# Designing an antibody against blasticidin-S deaminase

The target is blasticidin-S deaminase, an enzyme that inactivates the antibiotic blasticidin S. The site comprises its N-terminal helix and nearby loops, with a little of a strand.

Target sequence: MENIWNEMYSAAKAVLDPRKISDIVEAGGVAAAIEAGSGKLYTGVCVDCACTLGICAERNAIFNMITNGENKIKRVIAIGSDGKAMSPCGACRELMAQFMPDEYRNIEIMIDYENERIVTLGDLTPEWWI

Starting antibody Fv: VH: QVQLQESGPGLVKPSETLSLTCTVSGFPISNFIWHWVRQAPGKGLEWLGVILTPSKIHYNTPFTSRLTISVDTSKNQFSLKLSSVTAADTAVYYCAREYPFPFDHWGQGTLVTVSS VL: EIVLTQSPDFQSVTPKEKVTITCRASQSVEAPLHWYQQKPDQSPKLLIKHASTLASGIPSRFSGSGSGTDFTLTINSLEAEDAATYYCQQSGPRSVTFGQGTKLEIK

Every structure and binding outcome here is predicted by computation, and none is measured. Numbering runs sequentially along each chain, not by an antibody scheme. Binder residues are marked heavy or light, and the rest belong to the target. Each variant is made from, and compared with, the running best.

## 1. Heavy N31F/L52W and light R94I

Would these mutations make the binder better?

Result: Probably not; it looks far worse. In the starting design, heavy Asn31 rests on Asn3, heavy Leu52 covers Lys13 and Ala14, and light Arg94 forms a salt bridge with Asp17 and a hydrogen bond to the Ala14 backbone. The variant cannot be placed reliably. Isoleucine can make neither of the arginine's polar bonds, though the new aromatic rings may also crowd the helix.

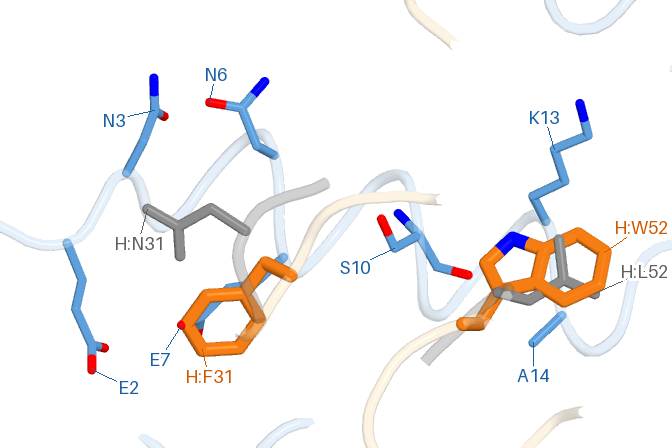
Heavy N31F/L52W overlaid on the earlier pose near Asn3, Lys13 and Ala14, with old side chains gray, new ones orange and target residues blue. These views use one predicted model apiece and draw its polar contacts as dashes; some don't hold up in repeat predictions, and the text doesn't count them.

## 2. Heavy N31L/F32M/L52R

Might this variant be expected to bind more poorly?

Result: Yes, much poorer binding is expected. The original side chains line the helix, with heavy Phe32 against Asn6, and no dependable arrangement emerges without them. Arginine beside the positive Lys13 is a plausible liability, but its effect is not isolated.

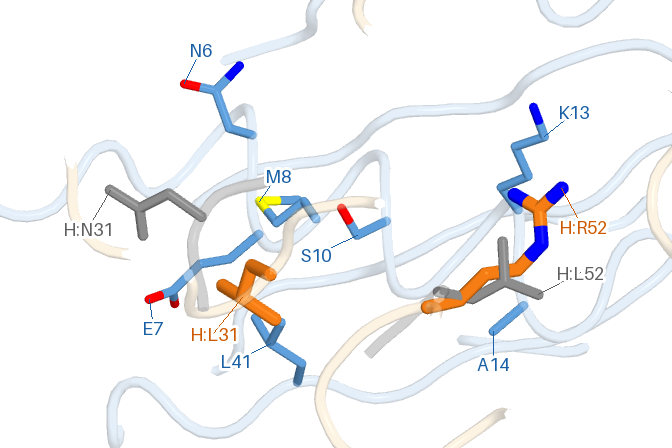
Heavy N31L/L52R overlaid on the earlier pose near Asn6, Glu7, Lys13 and Ala14.

## 3. Heavy Y99S and light H50R

With these mutations, would the binder hold the target more firmly?

Result: No, far less firmly, by prediction. Heavy Tyr99 lies against Tyr113 and hydrogen-bonds to Glu116, whereas serine keeps no lasting contact. Light Arg50 only trades a glancing touch on Lys84 for one on Glu114. Heavy-chain packing on Ser10, Lys84 and Glu114 also thins, suggesting a wider disturbance.

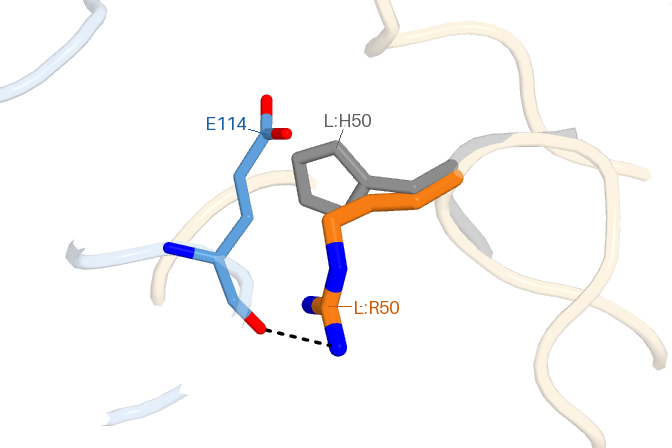
Light H50R near Glu114, with the old binder overlaid on the new pose.

## 4. Heavy P100N and light E30N

Would this pair improve the binder?

Result: Probably not; it looks worse. Heavy Pro100 sits against Tyr113 and Glu114. Asparagine keeps Tyr113 and hydrogen-bonds to Tyr9, but loses Glu114, while heavy Ile33 and heavy Phe101 both leave Tyr9. The new bond apparently fails to repay the rearranged packing. Light position 30 only grazes Asp82 either way.

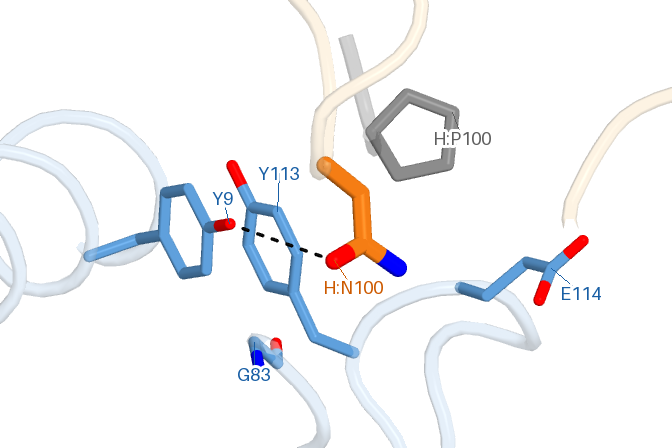
Heavy P100N among Tyr9, Gly83, Tyr113 and Glu114.

## 5. Heavy L52Y/T53S and light A31S

Should poorer binding be expected from this variant?

Result: No; it is predicted to bind better and becomes the running best. Heavy Tyr52 covers Lys13 and Ala14 as leucine does, perhaps fitting better with its broad ring. Heavy Ser53 replaces packing against Ser10 with a backbone hydrogen bond, and light Ser31 brushes Ser81 and Asp82. No single mutation can take the credit.

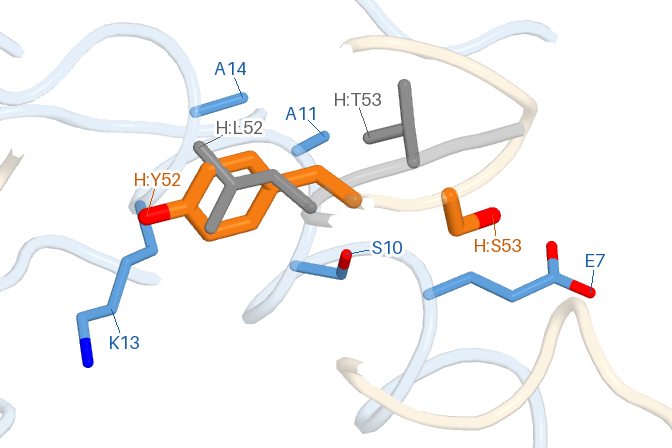
Heavy L52Y/T53S beside Ser10, Lys13 and Ala14.

## 6. Heavy Y52L and light S31A

Would these reversions give a firmer hold?

Result: No, the predicted hold is far weaker. Heavy Leu52 still meets Lys13 and Ala14, but heavy Ser53 loses its hydrogen bond to Ser10, and light His50 loses one to Glu114. Heavy T53S alone thus seems insufficient: heavy Tyr52, light Ser31 or both contribute.

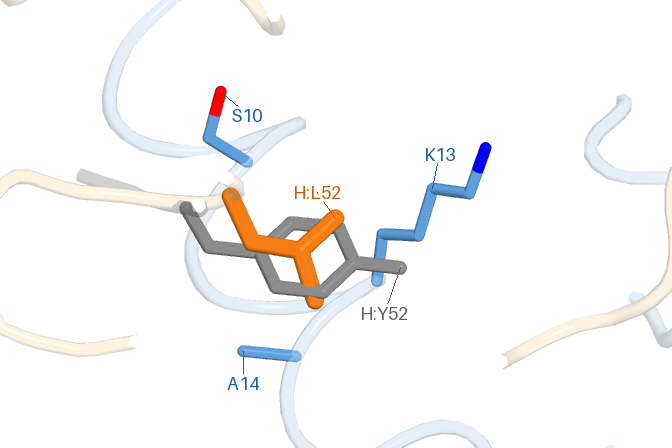
Heavy Y52L beside Ser10, Lys13 and Ala14.

## 7. Heavy F32T/Y99G

Would these smaller residues make a better binder?

Result: Probably not; it looks much worse. Heavy Thr32 still reaches Asn6, but heavy Gly99 scarcely meets Tyr113, and heavy Phe101 comes away from Tyr9, Gly83 and Lys84. As in variant 3, removing the tyrosine ring may deprive the CDR-H3 loop of support.

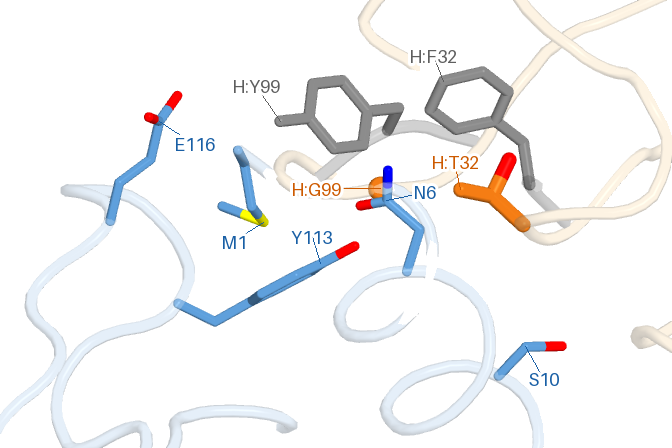
Heavy F32T/Y99G near Asn6, Tyr113 and Glu116.

## 8. Heavy Y52W and light R94L

Might this pair weaken binding?

Result: Yes, a large loss is expected. The complex is too uncertain to reveal new contacts. Leucine cannot reproduce the salt bridge from light Arg94 to Asp17, and tryptophan may be too bulky for the place heavy Tyr52 occupies over Lys13 and Ala14.

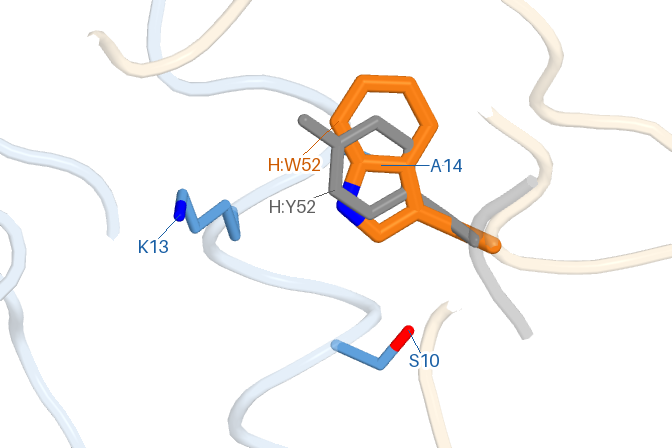
Heavy Y52W overlaid on the earlier pose beside Ser10, Lys13 and Ala14.

## 9. Heavy F101A and light R94L

Would the binder grip more firmly with these mutations?

Result: No, its modelled grip is far weaker. Heavy Phe101 nestles among Tyr9, Gly83, Lys84 and Glu114, while alanine merely skims Tyr9. Light Leu94 still touches Asp17 but offers it no opposite charge. Either loss could outweigh the new backbone hydrogen bond from heavy Pro100 to Tyr9.

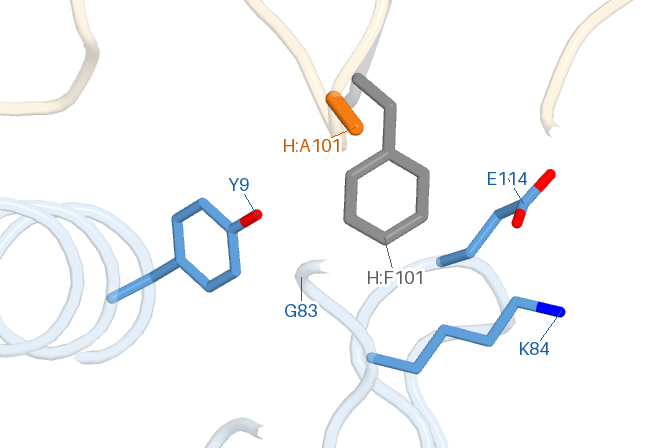
Heavy F101A among Tyr9, Gly83, Lys84 and Glu114.

## 10. Heavy E98R and light E30L

Would replacing these glutamates help?

Result: Probably not; the variant looks far worse. In the running best, heavy Glu98 forms a salt bridge with Lys13 and light Glu30 hydrogen-bonds to Ser81. The variant has no trustworthy placement, but arginine would be expected to repel Lys13, and a leucine side chain cannot hydrogen-bond.

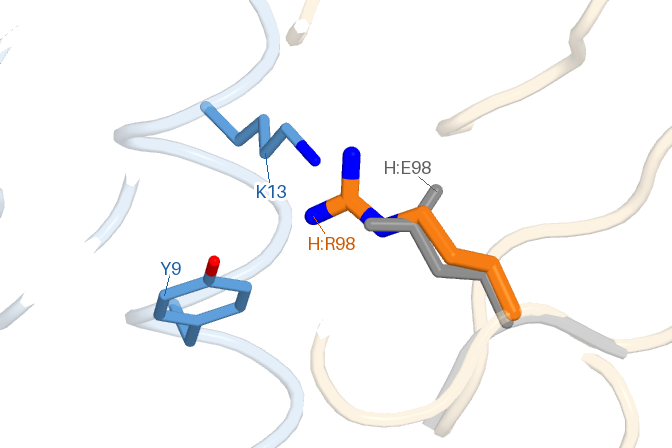
Heavy E98R overlaid on the earlier pose near Tyr9 and Lys13.

## 11. Heavy S53N and light R94W

Is this variant likely to bind more poorly?

Result: Yes, far poorer binding is predicted. Its position on the target is unresolved, so the fate of the bond from heavy Ser53 to Ser10 is unknown. Tryptophan lacks the charge that pairs light Arg94 with Asp17, a likely part of the cost.

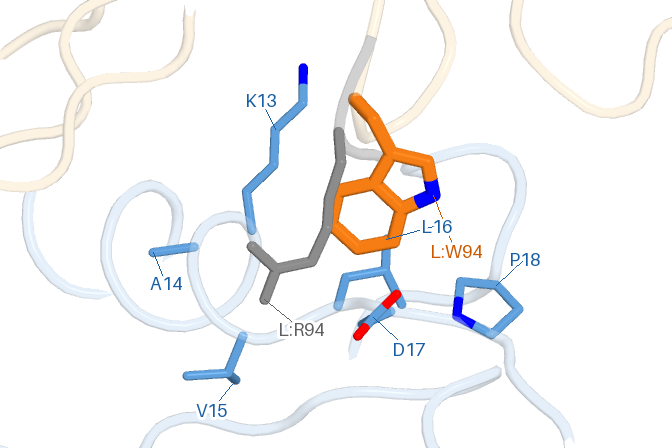
Light R94W beside Ala14, Leu16 and Asp17.

## 12. Heavy E98D and light R94P

Would this pair tighten the hold on the target?

Result: No, the computed hold is much looser. Both original residues form salt bridges, to Lys13 and Asp17 respectively, and the variant finds no convincing fit. Aspartate keeps its charge but may fall short of Lys13; proline removes a charge and constrains the loop.

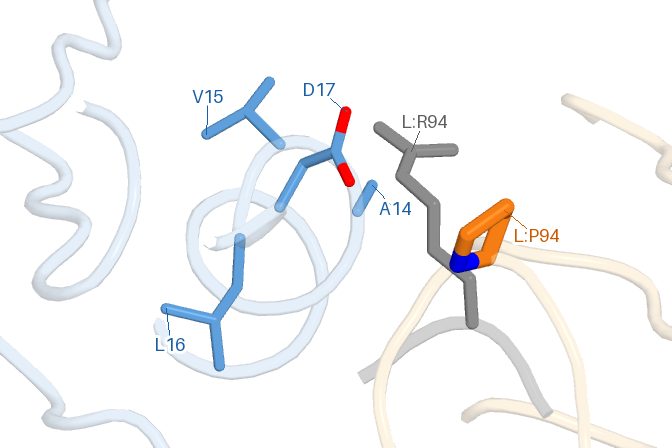
Light R94P beside Ala14, Val15, Leu16 and Asp17.

## 13. Heavy I33Y and light H50F

Would these aromatic residues improve the design?

Result: Probably not; it looks far worse. Heavy Ile33 fits against Tyr9, Ser10 and Lys13, where tyrosine may lack room. Phenylalanine cannot keep the hydrogen bond from light His50 to Glu114. Without a reliable model of the complex, both explanations remain tentative.

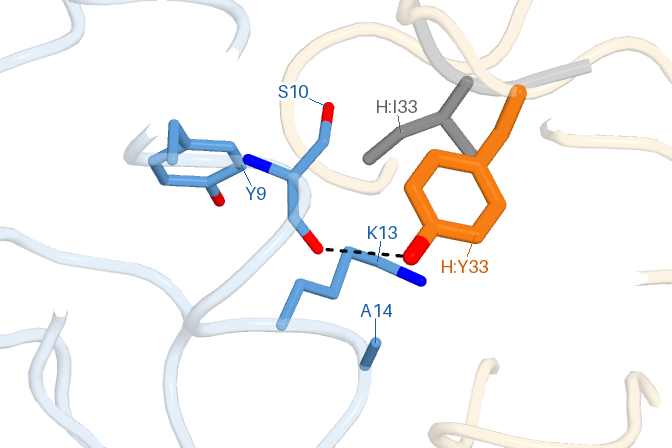
Heavy I33Y near Tyr9, Ser10, Lys13 and Ala14.

## 14. Heavy E98Y and light R94S

Might binding suffer with these mutations?

Result: Yes, it is expected to suffer greatly. Neutral residues replace the charged partners of Lys13 and Asp17. No clear binding geometry emerges, consistent with those salt bridges helping to position the antibody.

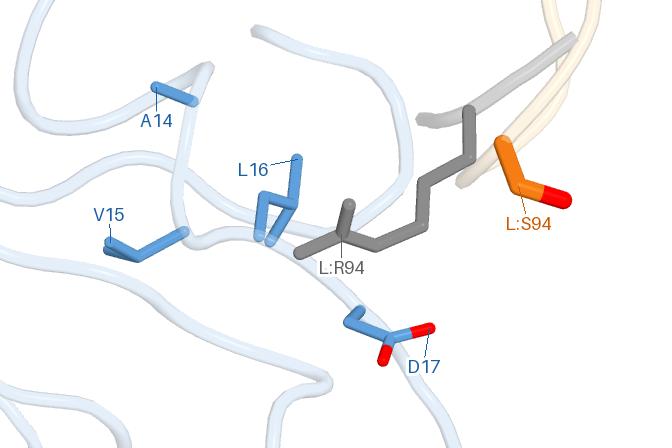
Light R94S overlaid on the earlier pose near Ala14 and Asp17.

## 15. Heavy F32E/Y52W

Would this variant hold on more firmly?

Result: No, it is predicted to hold far less firmly. Heavy Phe32 and heavy Tyr52 lie along the helix, and the variant's placement is uncertain. Glutamate may be costly to bury against Asn6. Tryptophan again accompanies a large loss, now with light Arg94 intact, but is not tested alone.

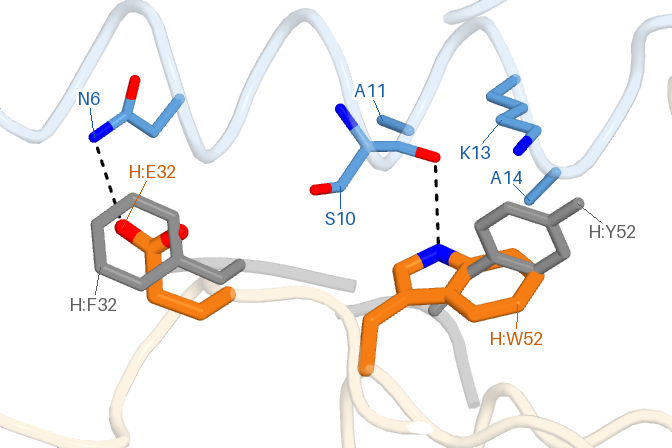
Heavy F32E/Y52W near Asn6, Ser10, Lys13 and Ala14.

## 16. Heavy N31S and light T53K

Would these mutations make the binder better?

Result: Probably, yes, and this becomes the running best. Heavy Ser31 keeps a hydrogen bond to Asn3 with less packing. Light Lys53 just reaches Glu114, where threonine makes no lasting contact. Charge attraction may help, though such small contact changes do not fully explain the gain.

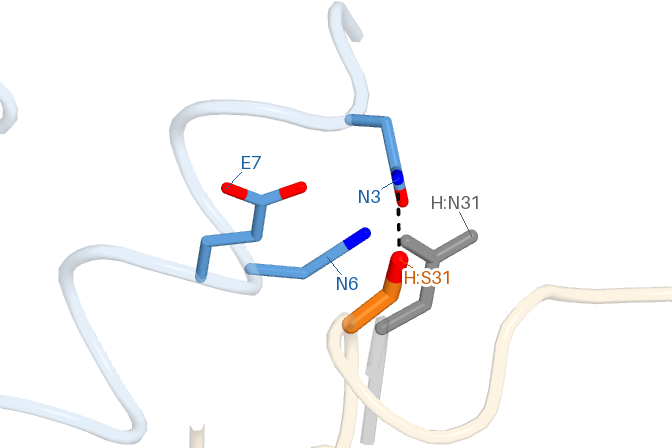
Heavy N31S near Asn3, Asn6 and Glu7.

## 17. Heavy F32Y/P102G

Might this variant be expected to bind more poorly?

Result: No; better binding is predicted, and both mutations are kept. Heavy Tyr32 preserves ring packing against Asn6, while heavy position 102 makes no persistent contact before or after. Elsewhere, heavy Tyr52 gains Ser10, heavy Phe101 leaves Tyr9, and light His50 moves its hydrogen bond from Glu114 to the Asp82 backbone and settles against Lys84. Glycine may let CDR-H3 adjust, but either mutation could be responsible.

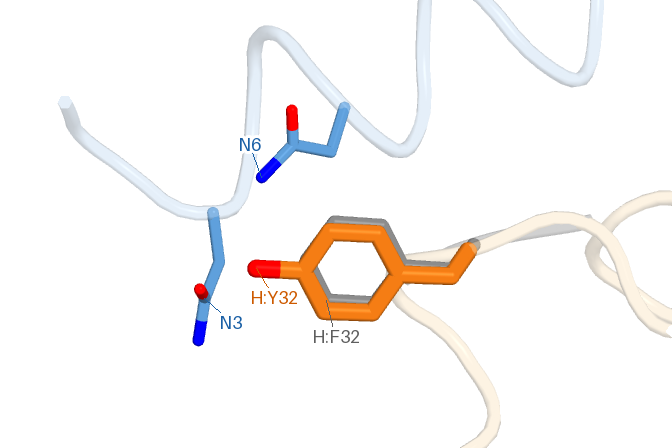
Heavy F32Y beside Asn3 and Asn6.

## What this target wants from a binder

Variant 17 is the overall best, predicted to bind far better than the start, with a confidently modelled interface. It carries heavy N31S/F32Y/L52Y/T53S/P102G and light A31S/T53K.

Final sequence: VH: QVQLQESGPGLVKPSETLSLTCTVSGFPISSYIWHWVRQAPGKGLEWLGVIYSPSKIHYNTPFTSRLTISVDTSKNQFSLKLSSVTAADTAVYYCAREYPFGFDHWGQGTLVTVSS VL: EIVLTQSPDFQSVTPKEKVTITCRASQSVESPLHWYQQKPDQSPKLLIKHASKLASGIPSRFSGSGSGTDFTLTINSLEAEDAATYYCQQSGPRSVTFGQGTKLEIK

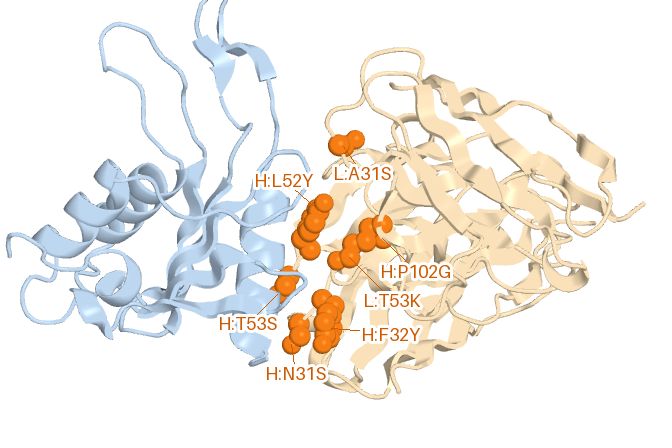
The whole final complex, with the target pale blue, the binder pale orange and side chains that differ from the start as orange spheres.

The predictions favor complementary charges: heavy Glu98 for Lys13, light Arg94 for Asp17, and light Lys49 and light Lys53 for Glu114. Along the helix, they favor small polar residues at heavy 31 and 53, an aromatic ring at heavy 32, isoleucine at heavy 33 and tyrosine at heavy 52. Heavy Tyr99, heavy Pro100 and heavy Phe101 supply rings that cover Tyr113, Glu114, Gly83 and Lys84, with light His50 bonding to the Asp82 backbone nearby.

They disfavor disturbing the salt bridges to Lys13 and Asp17, shrinking heavy 99 or 101, enlarging heavy 33, and placing tryptophan or arginine at heavy 52. Because every variant combines mutations, these preferences are firmer as a pattern than at any single position.